The target is the transcriptional regulator SlyA.

Target sequence: MKYSCFMTGPENTSDPASYRLHDRLGFRVSRLAAVMRASLDAELSQLGLTRLEWCVLASIALEGITAPSGIAENIGITRPTASRTFKQMRDKGWLVQNLTEGDGRARAITLTEAGQDLLARARVLVDAHQARFLDKLDPQAAAHFLSALDTLLEGVHDRFDDP

Starting minibinder: NVFTESMSPEDKAIFDRIMALGEQLKQTTDPAERQRIAQRVQALLAQLEENYFPAFDWLEDNLDPKDLDEMFQ

Predicted starting complex, target first:
């Protein structure tokens, strides 16, 4: 029983003791996400690009997704939001929409030369932004952190339950 | 028109109904009737897959922005 006395040492004297909002997983993740989103938004805005528009460029150019509904699903946004975003990006000269021949099912979205140039410049900023956070960890810790995130998300986003 | 010519007959019929309801909404003042029209448009849009996007583009170009925002808040 003497070990319980030592185990209640200084780090356990907080009241009730030891409960801290900032120690909660959900709070920690929310704070990290908010900081990362705000700083990335600020950097991308220097290119006239929103974080959402970056996701569209990346889905098309880096993941090879050309169907509008596929792009929306990949990003996790609603179809109205995706539609407004695609139109804004077409108006800015970054995307073109091509008709798919046949039964009229899909219209492929591709990048213009201006969109490809913007994607390349944005990727430099995005990669540097991610490195600023991950480089605070040694490489093994960074790999374990990313793996742990994947594990925590198992069964959450990989299963589309149809309504 | 050109973008509807590439649609299947089924999707073109849905698109034509969306356009007709959109025009009807412009002329409707009764709030309950406006809500019924808006719900009908949403239900028809939900039946479309990739042709959702040109149909939504038409609504954005032809409806009052407040009506569209309320419909898809």
């Amino acid at each position: 029983m003497k070990y319980s006395c030592f185990m209640t040492g200084p780090e356990n004297t907080s009241d009730p003791a030891s409960y801290r909002l900032h120690d909660r997983l959900g709070f920690r993740v929310s704070r990290l996400a908010a900081v990362m989103r705000a700083s990335l938004d600020a950097e991308l805005s220097q290119l006239g690009l929103t974080r959402l528009e970056w996701c569209v460029l990346a889905s098309i150019a880096l993941e090879g997704i050309t169907a509008p509904s596929g792009i929306a699903e990949n990003i996790g946004i609603t179809r109205p939001t995706a539609s407004r975003t695609f139109k804004q990006m077409r108006d800015k000269g970054w995307l073109v929409q091509n008709l798919t021949e046949g039964d009229g099912r899909a219209r492929a979205i591709t990048l213009t030369e201006a969109g490809q140039d913007l994607l390349a410049r944005a990727r430099v900023l995005v990669d540097a932004h991610q490195a600023r956070f991950l480089d605070k960890l040694d490489p093994q810790a960074a790999a374990h952190f990313l793996s742990a995130l994947d594990t925590l998300l198992e069964g959450v986003h990989d299963r589309f339950d149809d309504p | 028109n050109v973008f509807t010519e590439s649609m299947s007959p089924e999707d073109k019929a849905i698109f034509d109904r969306i356009m007709a309801l959109g025009e009807q909404l412009k002329q409707t003042t009764d709030p309950a009737e406006r809500q019924r029209i808006a719900q009908r448009v949403q239900a028809l849009l939900a039946q479309l897959e990739e042709n959702y996007f040109p149909a939504f583009d038409w609504l954005e170009d032809n409806l009052d922005p407040k009506d569209l925002d309320e419909m898809f808040q």

Every structure and binding effect described here is predicted by computer, not measured in a lab.

Q: Would the S8R mutation hurt the binder's grip on SlyA?

A: No, binding is predicted to hold steady. The binder's S8 sits in a loop and only grazes the target's D103. Arginine reaches far enough to rest against target R105, but this brings two positive charges together, so the packing and the repulsion may cancel. The starting design remains the running best.

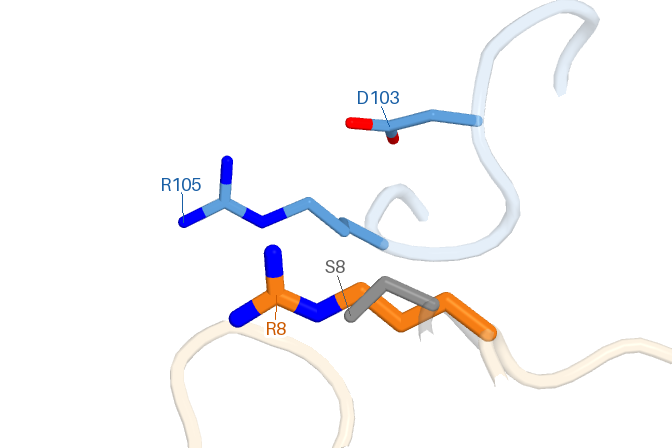
S8R near target D103 and R105, with the old side chain in gray, the new one in orange and target residues in blue. Throughout, dashed lines are the polar contacts of just the one model drawn; the discussion ignores those that don't recur across predictions.

Q: Does A46S strengthen or weaken the complex?

A: Neither, by prediction. Position 46 lies in the binder's second helix, where alanine and serine alike only brush the target's R79. The added hydroxyl seems to have little to do, and A46 stays.

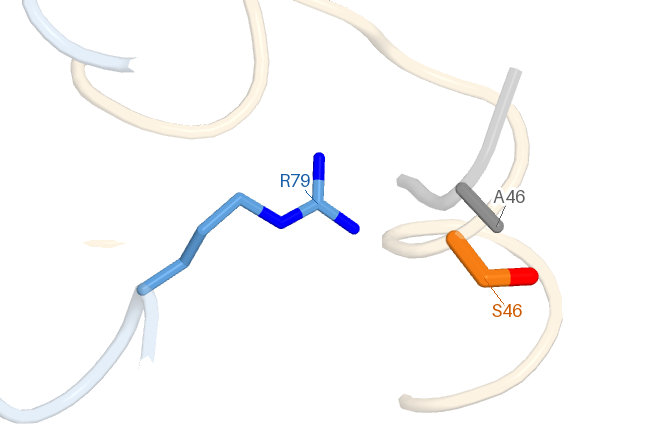
A46S beside target R79.

Q: Relative to the running best, is the D57K variant a tighter or a looser binder?

A: It is predicted to be far looser. D57, in the binder's third helix, hydrogen bonds to the target's S83 and forms a salt bridge with its R90. The lysine variant cannot be placed reliably on the target, so its contacts are unknown, but reversing the charge probably turns attraction to R90 into repulsion. D57 stays.

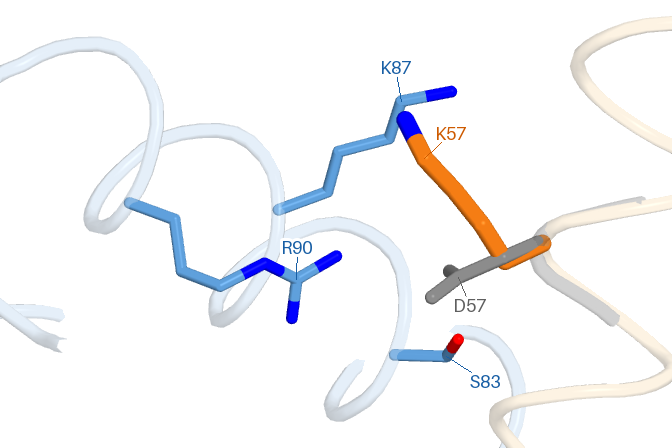
D57K overlaid on the earlier design's pose, with target S83, K87 and R90.

Q: How does E49D alter the interaction with SlyA?

A: The predicted interaction is enhanced. E49, in the third helix, makes only glancing contact with target R79. Aspartate keeps the negative charge on a shorter side chain and lightly touches both S69 and R79 of the target, while the binder's S6 gains packing against target L99. These small shifts do not clearly explain the gain. E49D joins the running best.

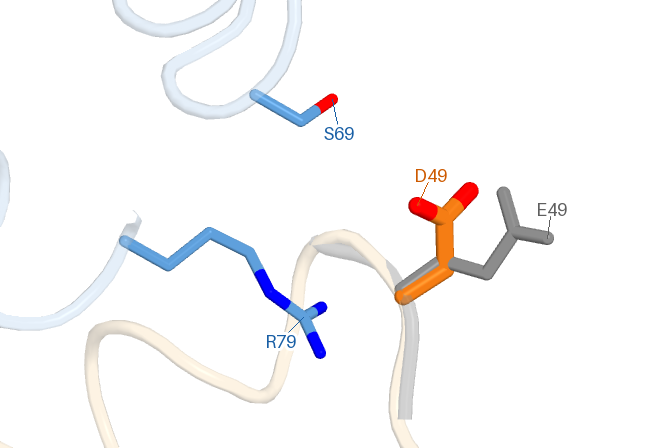
E49D with target S69 and R79.

Q: Should E60I be avoided?

A: Not necessarily, as it is modelled as neutral here. E60, in the third helix, forms a salt bridge with target R84. Isoleucine trades that for packing against the target's R84 and K87, whose long side chains offer nonpolar surface below their charged tips. Elsewhere, binder residues P54 and L68 gain contacts while S6 and E50 lose some. The exchange appears to be even, and the running best keeps E60.

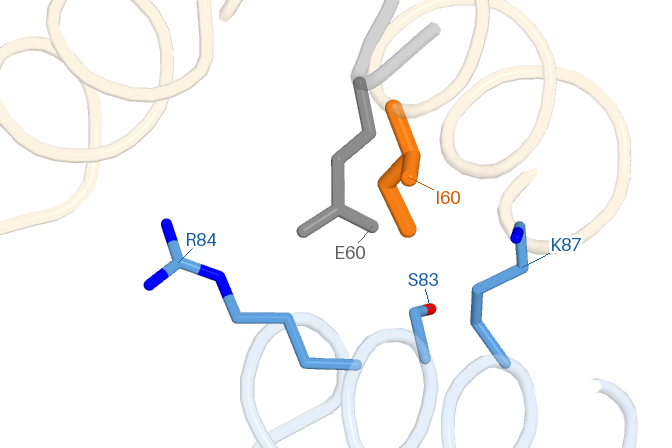
E60I with target S83, R84 and K87.

Q: Is F3Y a neutral change as far as binding goes?

A: No, it is predicted to be beneficial. F3, in the binder's N-terminal loop, lies against target Q97, L99 and R107 and makes a backbone hydrogen bond to R107. Tyrosine keeps only that bond, but other binder residues pick up contacts: the V2 backbone bonds to target R107, P54 rests against the same arginine, and E5 meets target L99.

Meanwhile, binder S6 lets go of target L99 and G104, and binder D57 loses its bond to target S83. The benefit may come from the loop settling differently, since the new hydroxyl has no evident partner on the target. The running best now carries F3Y/E49D.

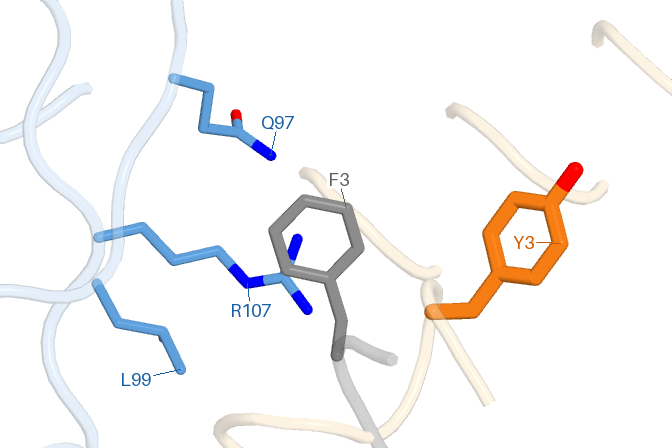
F3Y with target Q97, L99 and R107.

Q: Would F72R loosen the binder's hold on the target?

A: Yes, it is expected to weaken binding greatly. F72, in the fourth helix, sits against target P80, a favorable pairing of an aromatic ring with proline. Arginine finds no lasting contact. The binder's F56 also loses its packing with target P80 and R84, and its L68 loses a backbone hydrogen bond to R84, suggesting that the ring supports this whole patch. F72 stays.

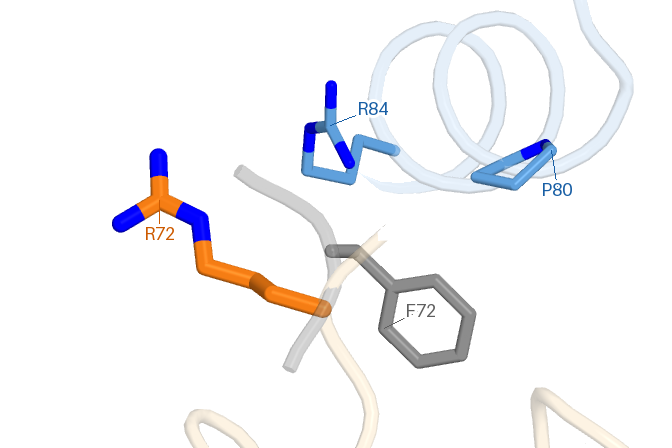
F72R with target P80 and R84.

Q: Does S6R make the complex stronger or weaker?

A: Weaker, according to the prediction. In the running best, loop residue S6 nestles against target R105 and R107 and hydrogen bonds to the latter. Arginine instead contacts target L99 and G104 and bonds to the backbone of T100. The new contacts apparently fail to replace the old ones, perhaps because a large side chain fits this spot poorly. S6 is kept.

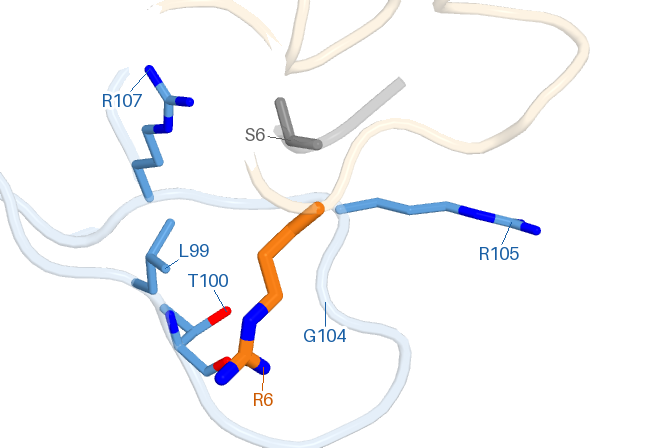
S6R with target L99, T100, G104, R105 and R107.

Q: Does the Y52E variant bind more tightly or more loosely than the running best?

A: Much more loosely, as modelled. Y52, in the third helix, leans on target R79 and P80. Glutamate still lies along R79 and even forms a salt bridge with it, but no longer covers P80. A matching charge seems a poor substitute for the ring's broad surface, and Y52 stays.

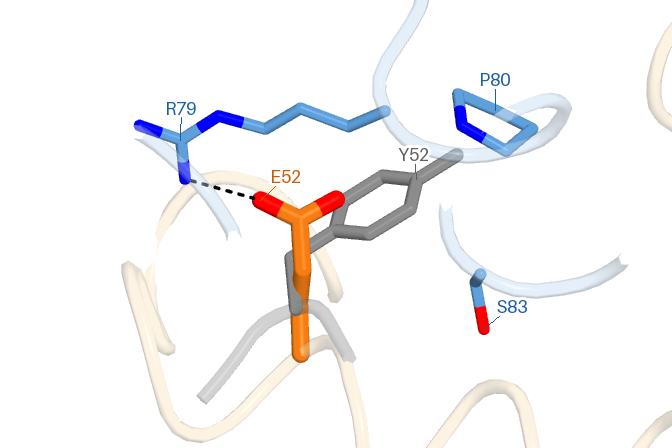
Y52E with target R79, P80 and S83.

Q: What does D61Q do to the interaction?

A: The computed interaction is greatly diminished. D61, in the third helix, forms a salt bridge with target K87, whereas uncharged glutamine holds no stable contact. The binder's V2 and Y3 also lose their backbone bonds to target R107. The charge pair probably helps hold the binder in register, and D61 is retained.

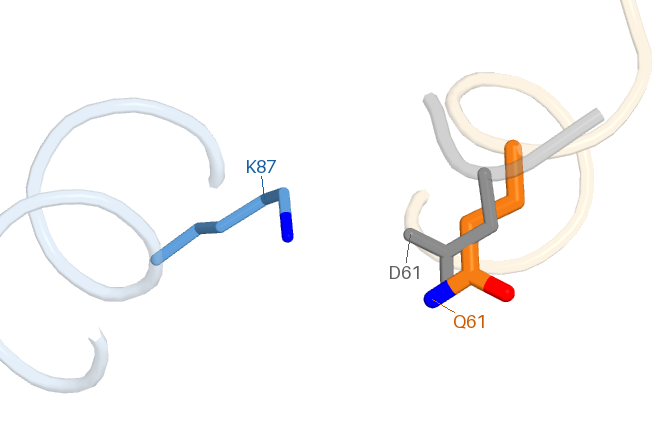
D61Q beside target K87.

Q: Is P54K a mutation to avoid?

A: Yes, predicted binding drops sharply. P54, in the third helix, rests against target R107. The lysine variant has no dependable bound structure, so the cause is uncertain, but a long, positive side chain next to an arginine is a plausible culprit. P54 stays.

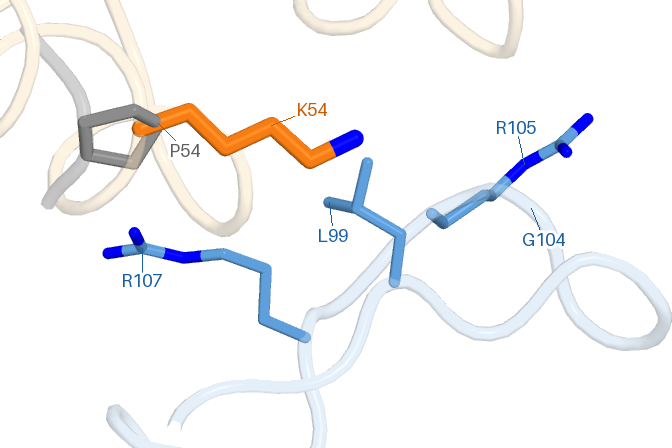
P54K with target L99, G104, R105 and R107.

Q: Is S6Y neutral for binding?

A: No, it is predicted to be detrimental. Tyrosine at this loop position lies against target L99 and R107, but gives up serine's hydrogen bond to R107 and its contact with target R105. Arginine loses both as well, which suggests that serine's small size and short reach suit the site. The running best is unchanged.

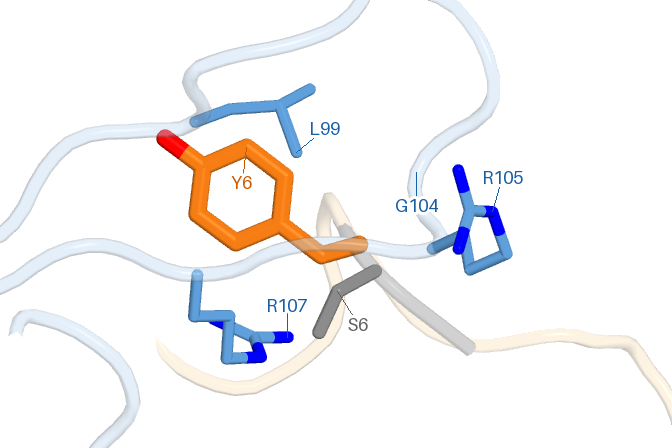
S6Y with target L99, G104, R105 and R107.

Q: Would E60I hurt the binder's grip now that F3Y is in place?

A: No, it is predicted to improve it. In this running best, E60 lies against target R84 and K87 without forming a salt bridge, and isoleucine packs against the same pair. Elsewhere, the binder's D49 gains a backbone hydrogen bond to target R79, while its F56 loses contact with target R84.

In the earlier round this mutation costs a salt bridge. Here there is none to lose, which may be why a nonpolar side chain comes out ahead. E60I is carried forward.

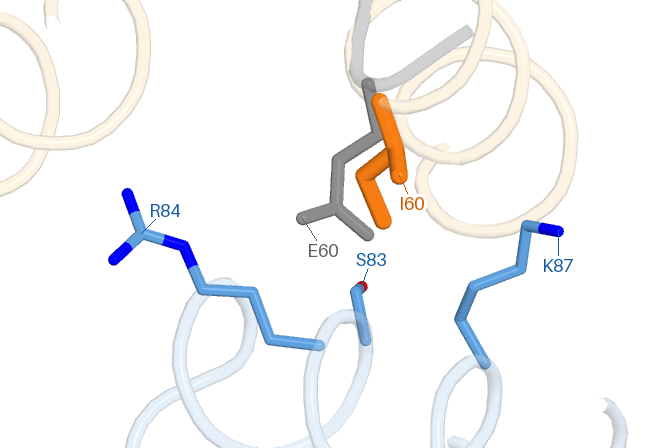
E60I shown with target S83, R84 and K87.

Q: Does F53P strengthen or weaken the complex?

A: It weakens the modelled complex severely. F53, in the third helix, fits among target P68, S69, R79, S83 and F86. Proline merely skims target R107, the binder shifts position, and its N-terminal loop loses hydrogen bonds to R107. Removing the ring probably empties a central contact, and a second proline beside binder P54 may also distort the helix. F53 stays.

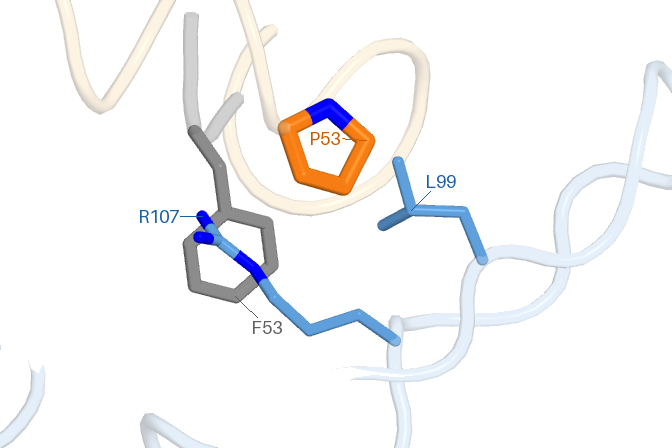
F53P with target L99 and R107, the old binder overlaid on the new pose.

Q: Compared with the running best, is the L68K variant a tighter or a looser binder?

A: Far looser, by prediction. L68, in the fourth helix, hydrogen bonds to target R84 through its backbone. Lysine keeps no consistent contact, and R84 also loses its salt bridge with binder D69 and its packing with binder I60. Leucine may help position this helix, or the added positive charge may repel R84. L68 is kept.

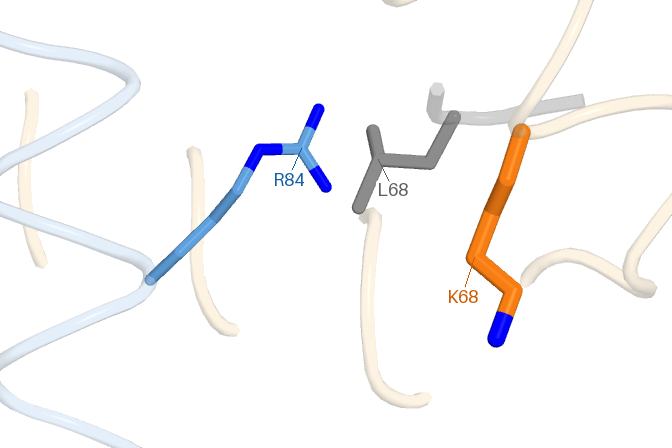
L68K beside target R84.

Q: How does F72Y change the interaction with SlyA?

A: The predicted interaction is much diminished. Tyrosine sits against target P80 from the fourth helix just as phenylalanine does, so the contacts do not explain the loss. Taken with F72R, it hints that this position tolerates added polarity poorly. F72 stays.

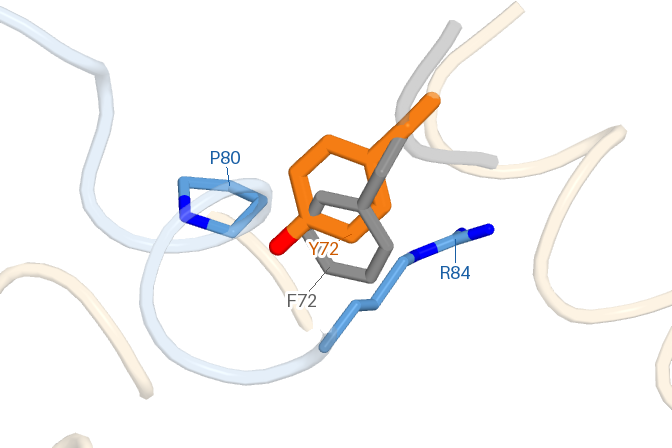
F72Y with target P80 and R84.

The best design overall carries F3Y/E49D/E60I and is predicted to bind far better than the start, with a confidently modelled interface.

Final sequence: NVYTESMSPEDKAIFDRIMALGEQLKQTTDPAERQRIAQRVQALLAQLDENYFPAFDWLIDNLDPKDLDEMFQ

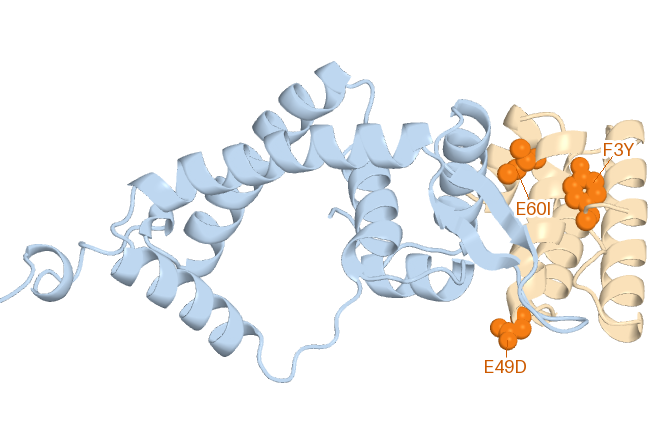
The final complex, with SlyA in pale blue, the binder in pale orange and the side chains that differ from the start as orange spheres.

The predictions favor a binder that meets this positively charged face of SlyA with well-placed acids and aromatic rings, mostly from its third helix. F53 fills the patch around target P68 and F86, while binder Y52, F56 and F72 gather around target P80. Binder D49, D57, D61 and D69 pair with target R79, R90, K87 and R84, respectively, and binder E50 hydrogen bonds to target S69.

Around that core, the predictions prefer a binder with tyrosine at 3, a small serine at 6, proline at 54 and leucine at 68. Isoleucine at 60 is favored once Y3 is present, and positions 8 and 46 are indifferent to the mutations tried. The changes they disfavor are positive charge at 54, 57, 68 or 72, loss of the acid at 61, bulk at 6, removal of the rings at 52 or 53, and even an added hydroxyl at 72.